Designing an antibody against a Roadblock/LAMTOR2 domain

The target was a Roadblock/LAMTOR2 domain-containing protein from unclassified Deltaproteobacteria. The site lay mainly on its strands and loops, where hydrophobic side chains mixed with charged ones, many of them acidic. The binder was an antibody Fv. Every structure and change in binding described here came from computational prediction, not from the lab.

Target sequence: MDQETLRQVHNILHSIVRQGMGRVGFMLNQNGRLIAHVGSSPSFHPQARFSEMTEGEEGENVYMSGIEDRYIVGVVFGELVTMETVRDAVEAARPQLTQVLSPYLPR

Starting antibody: VH: EVQLVESGGGLVQPGRSLRLSCAASGFKIWQYAMHWVRQAPGKGLEWVSGIEVIENGTGYADSVKGRFTISRDNAKNSLYLQMNSLRAEDTALYYCAKLGYSESSNRSALDVWGQGTMVTVSS VL: DIQMTQSPSSVSASVGDRVTITCRATQGNPKFFAWYQQKPGKAPKLLIYAASSLQSGVPSRFSGSGSGTDFTLTISSLQPEDFATYYCQQRRRGPPTFGGGTKVEIK

This is the structural model for those sequences.
Amino acid sequence: MDQETLRQVHNILHSIVRQGMGRVGFMLNQNGRLIAHVGSSPSFHPQARFSEMTEGEEGENVYMSGIEDRYIVGVVFGELVTMETVRDAVEAARPQLTQVLSPYLPR
Amino acid sequence: EVQLVESGGGLVQPGRSLRLSCAASGFKIWQYAMHWVRQAPGKGLEWVSGIEVIENGTGYADSVKGRFTISRDNAKNSLYLQMNSLRAEDTALYYCAKLGYSESSNRSALDVWGQGTMVTVSS
Amino acid sequence: DIQMTQSPSSVSASVGDRVTITCRATQGNPKFFAWYQQKPGKAPKLLIYAASSLQSGVPSRFSGSGSGTDFTLTISSLQPEDFATYYCQQRRRGPPTFGGGTKVEIK
């Protein structure tokens, strides 16, 4: 993925985190590999235990949603934030994210 | 409709190998954590192995570690359990199950299960 | 690993009775706690997730409660179709573990 596309993805992740009141925004490819992220939290580190990587540590939640059959966008957020708030922020950003990623999506 | 179908069970002698398959439909298997759970005849449920969305996140029960390998093939939308060095105590009905972390199910439990495939290890 | 003590191991009850099943975990987190129903010859079915959230399509006579180390599944008015074995499960920070099961028999 070229540098300009990654910059736009980072900017969109920042927007998702702000609007969703999240702590971390991230993107995975089809192999589950991290390709971009913004922010930090206890749940988002390379030494997370098996179950924590998809469910978050105590005091945090993780939301993930597929982008076409190609990427996953995810958000780590605190206990006081609703899943609906995070989902709504992701859905609001989905068109921009899909547009930016279009050269890398299936035809 | 979300569905999981296991196959590959059978009768085998101790020390032999089997590969179980779990075909998923109605969802993309690489987007969800997936688990194998087994149940010996007349016994309770036992977690065997799991694979996370993030590539390096595999886990195994101590009783199978080093002998069993979980994997998935995204192109075939299928989960696998390679079982080597089988023992009599591995005799069980093997279920594959999907971890529910979609928007509505909040990723807190195994929300979809297959019907299971029977593995019998005896001489 | 987290040990689960589920009780009772069996219960006989009449249609309309209130049935309570308990699980005690050595460590527990409601976020990672679930209840399953299994009828003879069938796969387990999710009833309750996150200790107290009812899975879609599950009758409202089922409810879950608890925090810390003690968790409860309640059937407010037992129906003939509730004849089954019930399992608790936790998935906090390590290998998931199940309770030993509770067989509910209808008189």

Numbering runs sequentially along each chain and follows no antibody scheme. Antibody residues are marked heavy or light, and unmarked residues belong to the target. At the start, heavy CDR-H1 lay against Asp69 and Ile72, CDR-H2 met Arg33, Phe50 and Met64, and the light chain faced the acidic stretch from Glu55 to Glu60. Each round mutated the incumbent, the best design so far.

1. Heavy glutamate 52 to arginine with heavy serine 108 to tyrosine: a better predicted binder, which became the incumbent. In CDR-H2, heavy Glu52 had rested on Phe50 and hydrogen-bonded to Thr54 and the Ser51 backbone, whereas the arginine lay against target Glu55. In CDR-H3, heavy Ser108 had lacked a steady partner, and the tyrosine brushed Glu55, Gly56, Asn61 and Val62. Light Lys31 gained a salt bridge to Glu79, though some packing elsewhere was lost. A positive charge may have suited this acidic neighborhood, but neither mutation was tested alone.

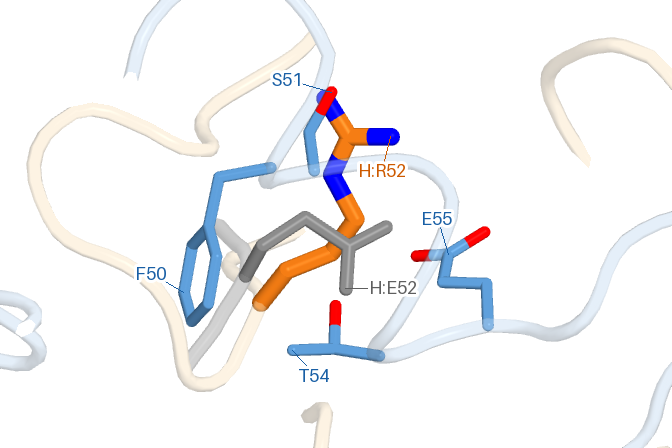
Heavy glutamate 52 to arginine beside target Phe50, Ser51, Thr54 and Glu55, with the old side chain gray, the new one orange and target residues blue. These views use one predicted model apiece and draw its polar contacts as dashes; only those that persist from model to model count as bonds in the text.

2. Bearing heavy tryptophan 30 to phenylalanine, glutamine 31 to isoleucine, glutamate 103 to serine and serine 104 to asparagine, the antibody was predicted to bind more strongly, and all four were kept. In CDR-H1, the smaller ring retained Gln30, Asp69 and Ile72 but gave up Arg70, Tyr71 and a hydrogen bond to Asp69. Heavy Ile31 met Ile72 as the glutamine had, plausibly making a better hydrophobic match. In CDR-H3, heavy position 103 stayed on Tyr63, and heavy 104 traded a faint contact with Met83 for one with Arg87. The credit belonged to the group.

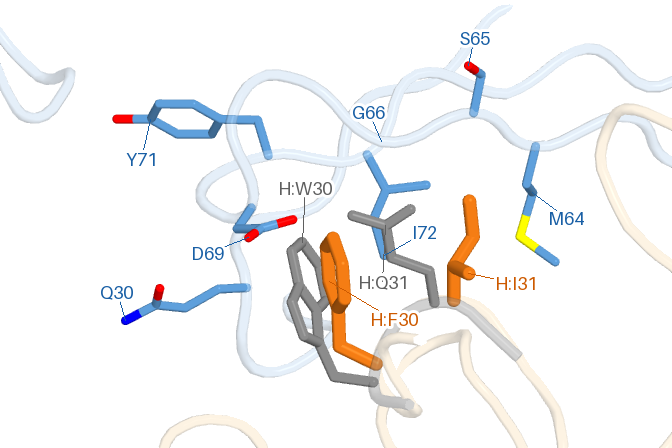
Heavy tryptophan 30 to phenylalanine and glutamine 31 to isoleucine, with target Gln30, Asp69, Tyr71 and Ile72.

3. With heavy isoleucine 31 to tryptophan and heavy asparagine 106 to valine introduced, predicted affinity fell sharply, and the incumbent stood. Heavy Trp31 lay on Ser65 and Gly66 instead of Ile72, while heavy Val106 firmed up a marginal CDR-H3 contact with Met83. The salt bridge from heavy Lys28 to Asp69 disappeared, as did the hydrogen bond from light Asn29 to Glu58. The indole may have been too large for the space beside Ile72.

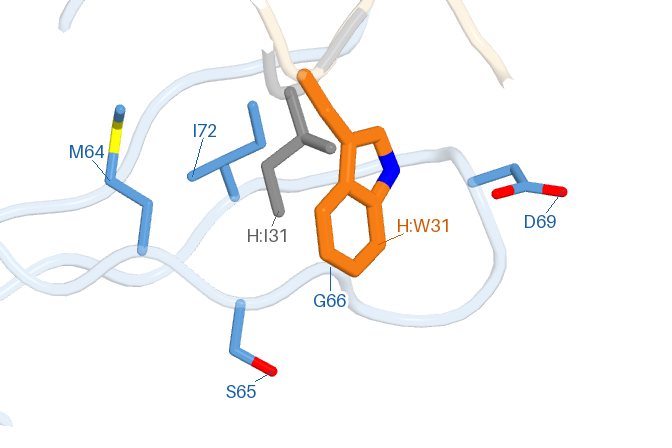
Heavy isoleucine 31 to tryptophan, with target Ser65, Gly66, Asp69 and Ile72.

4. For heavy lysine 28 to histidine, isoleucine 54 to methionine and threonine 58 to valine, with light asparagine 29 to lysine, the computed verdict was unfavorable, and none was kept. Heavy His28 touched Asp69 without the lysine's salt bridge. Heavy Met54 kept Leu28 but exchanged Phe26 and Pro46 for Phe50 and Ser51, and heavy position 58 lost its backbone hydrogen bond to Phe50. New salt bridges, from light Lys29 to Glu58 and heavy Arg52 to target Glu55, apparently did not compensate.

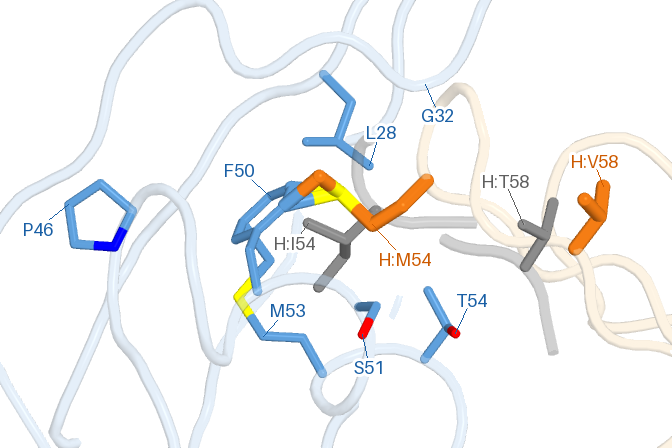
Heavy isoleucine 54 to methionine and threonine 58 to valine, with target Leu28, Pro46, Phe50 and Ser51.

5. The variant with heavy valine 53 to isoleucine and heavy serine 105 to threonine showed far poorer predicted binding and was dropped. Heavy position 53 still sat on Met64, and heavy 105 still grazed Met83. Each mutation added only one carbon, and the contacts did not explain the loss.

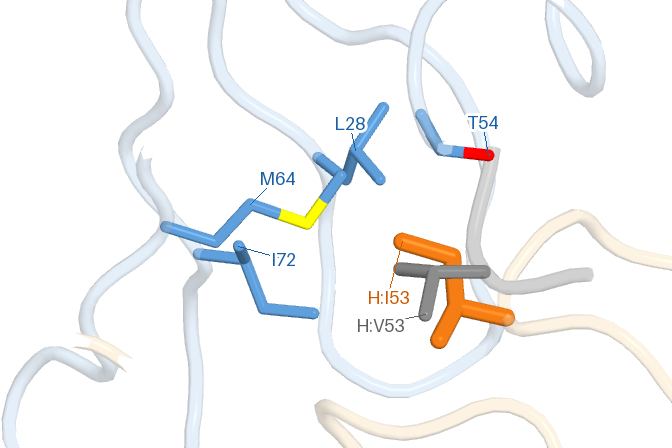
Heavy valine 53 to isoleucine, with target Leu28, Thr54, Met64 and Ile72.

6. Heavy isoleucine 31 to proline with heavy glycine 50 to alanine: a much worse predicted binder, so the incumbent remained. The original residues had leaned on Ile72 and skimmed Phe50, respectively, but the variant could not be placed reliably on the target. Proline restricts the backbone and alanine needs more room than glycine, so either might have distorted its loop.

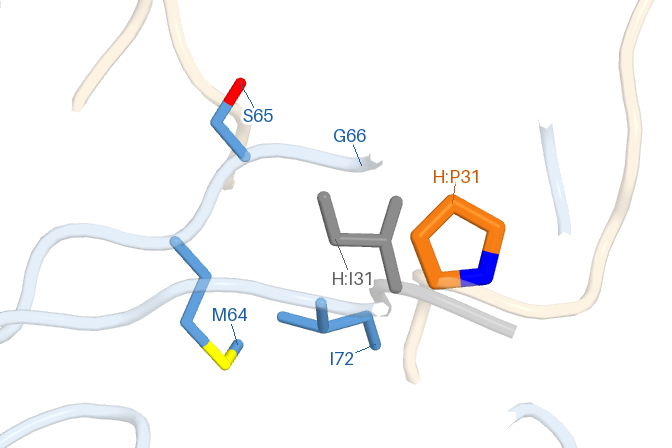
Heavy isoleucine 31 to proline, with target Met64, Ser65, Gly66 and Ile72.

7. Carrying heavy valine 53 to aspartate and light glycine 94 to leucine, the antibody was predicted to bind far less strongly and was set aside. The valine had rested on Met64, and the CDR-L3 glycine had just reached Ser51. The new complex was too uncertain to interpret. Burying a carboxylate against methionine would be costly, although the bulky leucine could also have contributed.

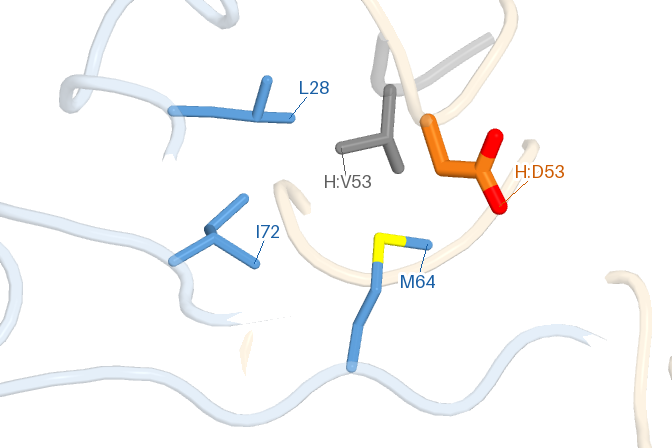
Heavy valine 53 to aspartate, with target Leu28, Met64 and Ile72.

8. With heavy glycine 50 to tyrosine, arginine 52 to serine, glutamate 55 to tryptophan and glycine 59 to phenylalanine introduced, modelled affinity fell, and the incumbent stayed. Heavy Trp55 kept the backbone hydrogen bond to Gly32 but lost the glutamate's salt bridge to Arg33 and its bond to the Leu34 backbone. Heavy Ser52 met only Ser51, where the arginine had spanned Phe50, Met53 and Glu55. Both rings replacing glycines also met Ser51, and heavy framework Trp47 lost Phe50. The added bulk probably unsettled CDR-H2.

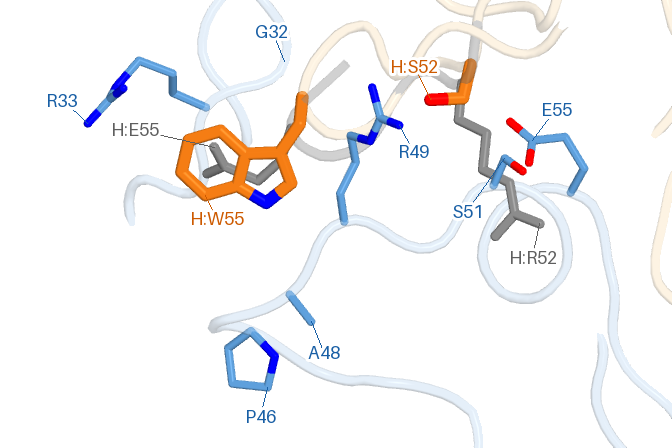
Heavy glutamate 55 to tryptophan and arginine 52 to serine, with target Gly32, Arg33, Arg49 and Ser51.

9. The heavy serine 105 to tyrosine variant showed essentially unchanged predicted binding and was not adopted. Both side chains only grazed Met83, and heavy Tyr108 lost its contact with Gly56. Tolerance of so large a ring suggested a peripheral position, and hinted that heavy position 53 had been the trouble in round 5.

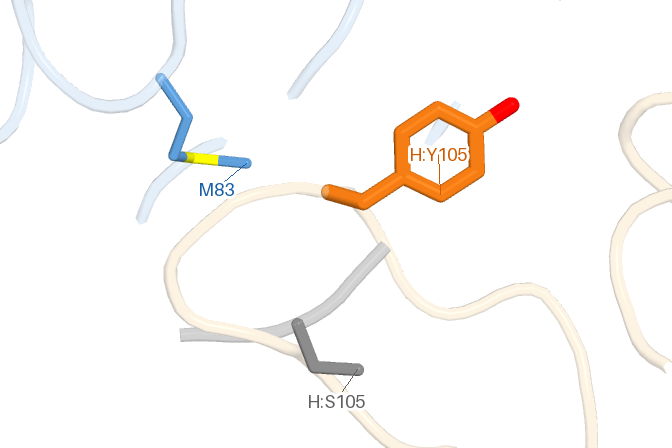
Heavy serine 105 to tyrosine beside target Met83, with the old antibody laid onto the new pose.

10. Heavy glycine 57 to isoleucine: a better predicted binder, and the new incumbent. The glycine had scarcely reached Phe50, whereas the isoleucine settled against both Arg49 and Phe50. Heavy Glu55 gained contact with Gln47, while heavy Thr58 lost its backbone bond to Phe50. Because this CDR-H2 mutation came alone, it earned the credit, probably by covering loop surface that glycine had left unused.

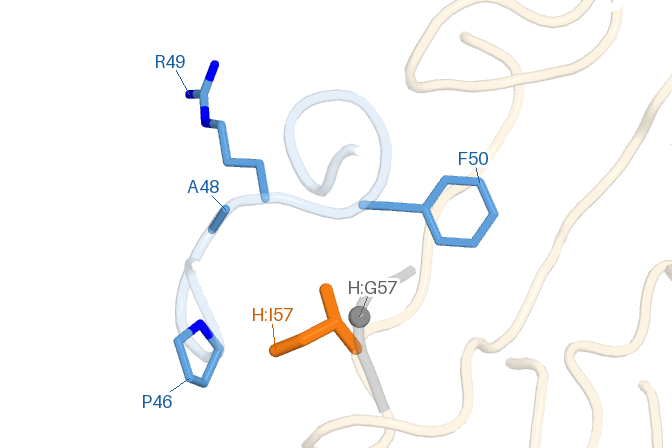
Heavy glycine 57 to isoleucine, with target Pro46, Ala48, Arg49 and Phe50.

11. Bearing heavy arginine 52 to glutamate and heavy serine 103 to glutamate, the antibody was expected to bind less strongly, so neither reversion was kept. By now heavy Arg52 had been hydrogen-bonding to the backbone of Pro46, Ala48 and Arg49. Glutamate, which cannot normally donate to backbone carbonyls, returned to Ser51 and Thr54, and heavy Ile54 and heavy Glu55 both lost Pro46. Heavy Glu103 brushed Arg87, where the serine had had no steady partner. Losing the arginine seemed the likelier cause, though it was not isolated.

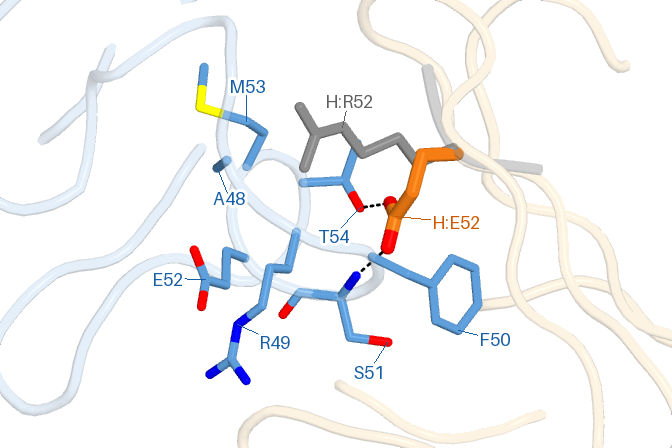
Heavy arginine 52 to glutamate, with target Ala48, Arg49, Phe50, Ser51 and Thr54.

12. For heavy isoleucine 54 to arginine and tyrosine 108 to arginine, with light arginine 93 to tyrosine and glycine 94 to alanine, the predicted verdict was strongly unfavorable, and the incumbent held. The antibody shifted on the target. Heavy Arg54 bonded to the backbone of His45 and Pro46, replacing hydrophobic contacts with Phe26, Leu28 and Pro46. Heavy Arg108 exchanged glancing contacts for a salt bridge to target Glu55, and both light positions lost their faint contacts around Ser51. The new polar bonds seemed a poor trade for the lost packing.

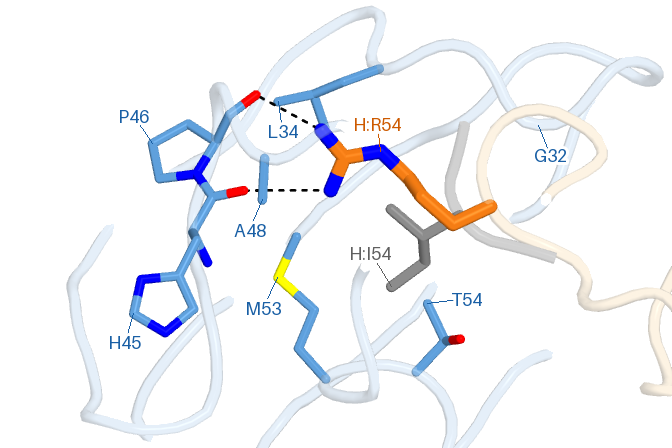
Heavy isoleucine 54 to arginine, with target Leu34, His45, Pro46 and Met53.

13. The variant with heavy glycine 50 to histidine and heavy tyrosine 108 to glutamine showed poorer computed binding and was discarded. Heavy His50 lost the glycine's slight contact with Phe50, and heavy Gln108 brushed only Thr54 instead of residues between Glu55 and Val62. The pose moved, with heavy Trp47 leaving Phe50 and heavy Ile54 trading Phe26 and Leu28 for Phe50. As in rounds 6 and 8, a side chain at heavy position 50 may have caused crowding.

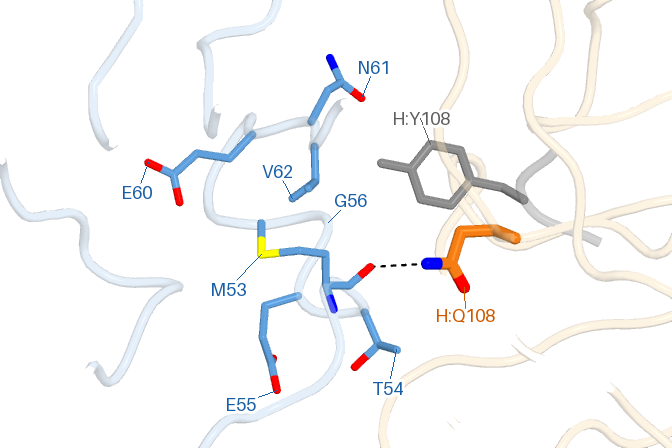
Heavy tyrosine 108 to glutamine, with target Thr54, Glu55, Gly56, Asn61 and Val62.

14. With heavy isoleucine 57 to arginine and heavy threonine 58 to aspartate introduced, predicted affinity rose, giving a new incumbent. Heavy Arg57 gave up Arg49 but kept Phe50, and added hydrogen bonds to Gln47 and the Ala48 backbone. Heavy Asp58, like the threonine, only skimmed Phe50. Arginine's long stem may have preserved packing while its tip found polar partners, although the aspartate's share was unknown.

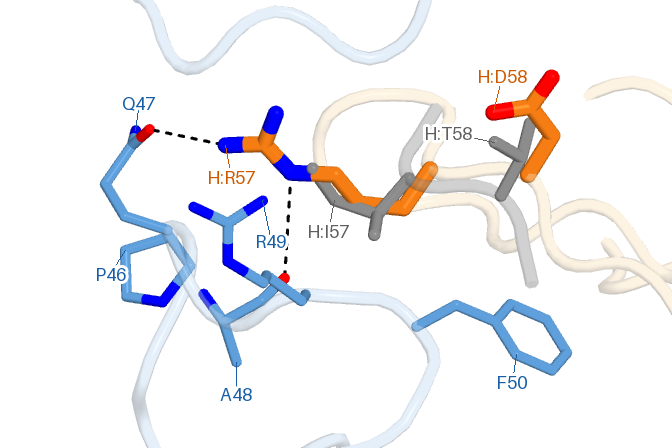
Heavy isoleucine 57 to arginine and threonine 58 to aspartate, with target Gln47, Ala48, Arg49 and Phe50.

15. For heavy phenylalanine 30 to tryptophan, isoleucine 31 to glutamine, glutamate 55 to glycine and serine 103 to glutamate, the computed verdict was strongly unfavorable, leaving the incumbent in place. No trustworthy arrangement of the complex emerged. Three mutations undid changes from round 2, two of them beside Ile72. The glycine removed a side chain that had lain against Arg33 and Pro46 and bonded to the Leu34 backbone, and it may also have loosened CDR-H2.

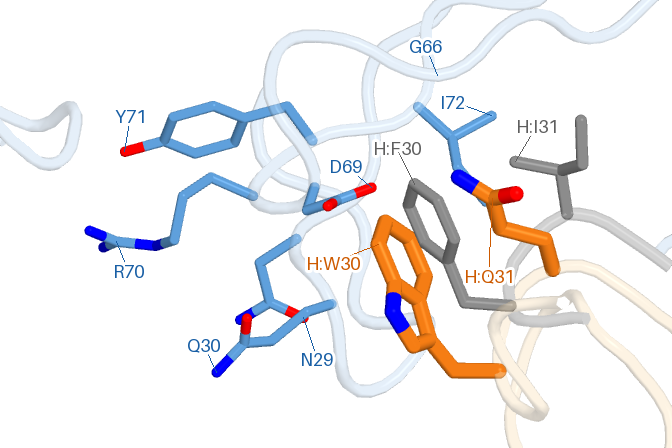
Heavy phenylalanine 30 to tryptophan and isoleucine 31 to glutamine, with target Gln30, Asp69, Tyr71 and Ile72.

The best design came from round 14 and was predicted to bind far better than the start. It carried heavy Phe30, Ile31, Arg52, Arg57, Asp58, Ser103, Asn104 and Tyr108, with the light chain unchanged.

Final antibody: VH: EVQLVESGGGLVQPGRSLRLSCAASGFKIFIYAMHWVRQAPGKGLEWVSGIRVIENRDGYADSVKGRFTISRDNAKNSLYLQMNSLRAEDTALYYCAKLGYSSNSNRYALDVWGQGTMVTVSS VL: DIQMTQSPSSVSASVGDRVTITCRATQGNPKFFAWYQQKPGKAPKLLIYAASSLQSGVPSRFSGSGSGTDFTLTISSLQPEDFATYYCQQRRRGPPTFGGGTKVEIK

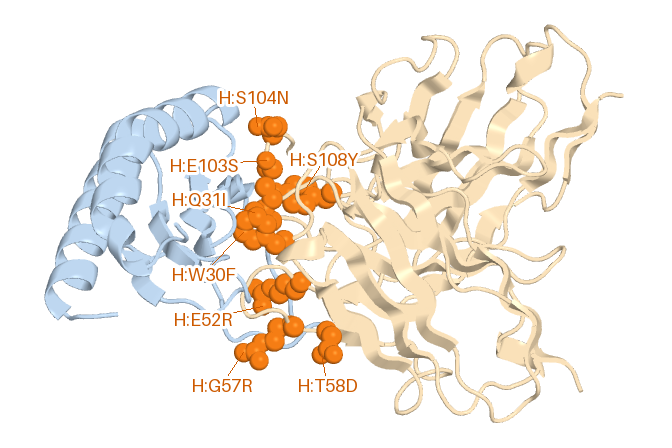
The whole final complex, with the target pale blue, the antibody pale orange and side chains that differ from the start as orange spheres.

The predictions favored an interface centered on CDR-H2. Its hydrophobic part used compact branched side chains, heavy Val53 on Met64 and heavy Ile54 on Phe26, Leu28 and Pro46, supported by heavy Trp47 on Phe50. Its polar part used long hydrogen-bond donors, heavy Arg52 and heavy Arg57, against the loop from His45 to Ala48, with heavy Glu55 engaging Gly32 to Leu34. In CDR-H1, the predictions favored medium-sized hydrophobic residues at heavy 30 and 31 against Ile72, and a positive charge at heavy 28 for Asp69. Heavy Tyr108 met Gly56 and Asn61, while light Lys31 and light Arg93 paired with Glu79 and Glu57, respectively.

The predictions disfavored designs with a side chain at heavy 50, extra bulk or charge at heavy 53, methionine or arginine at heavy 54, or tryptophan or proline at heavy 31, as well as those that replaced heavy Arg52, heavy Glu55 or heavy Tyr108. These cautions were inferred from grouped mutations. The cleanest predicted gain came from giving heavy position 57 a side chain that reached the loop around Phe50.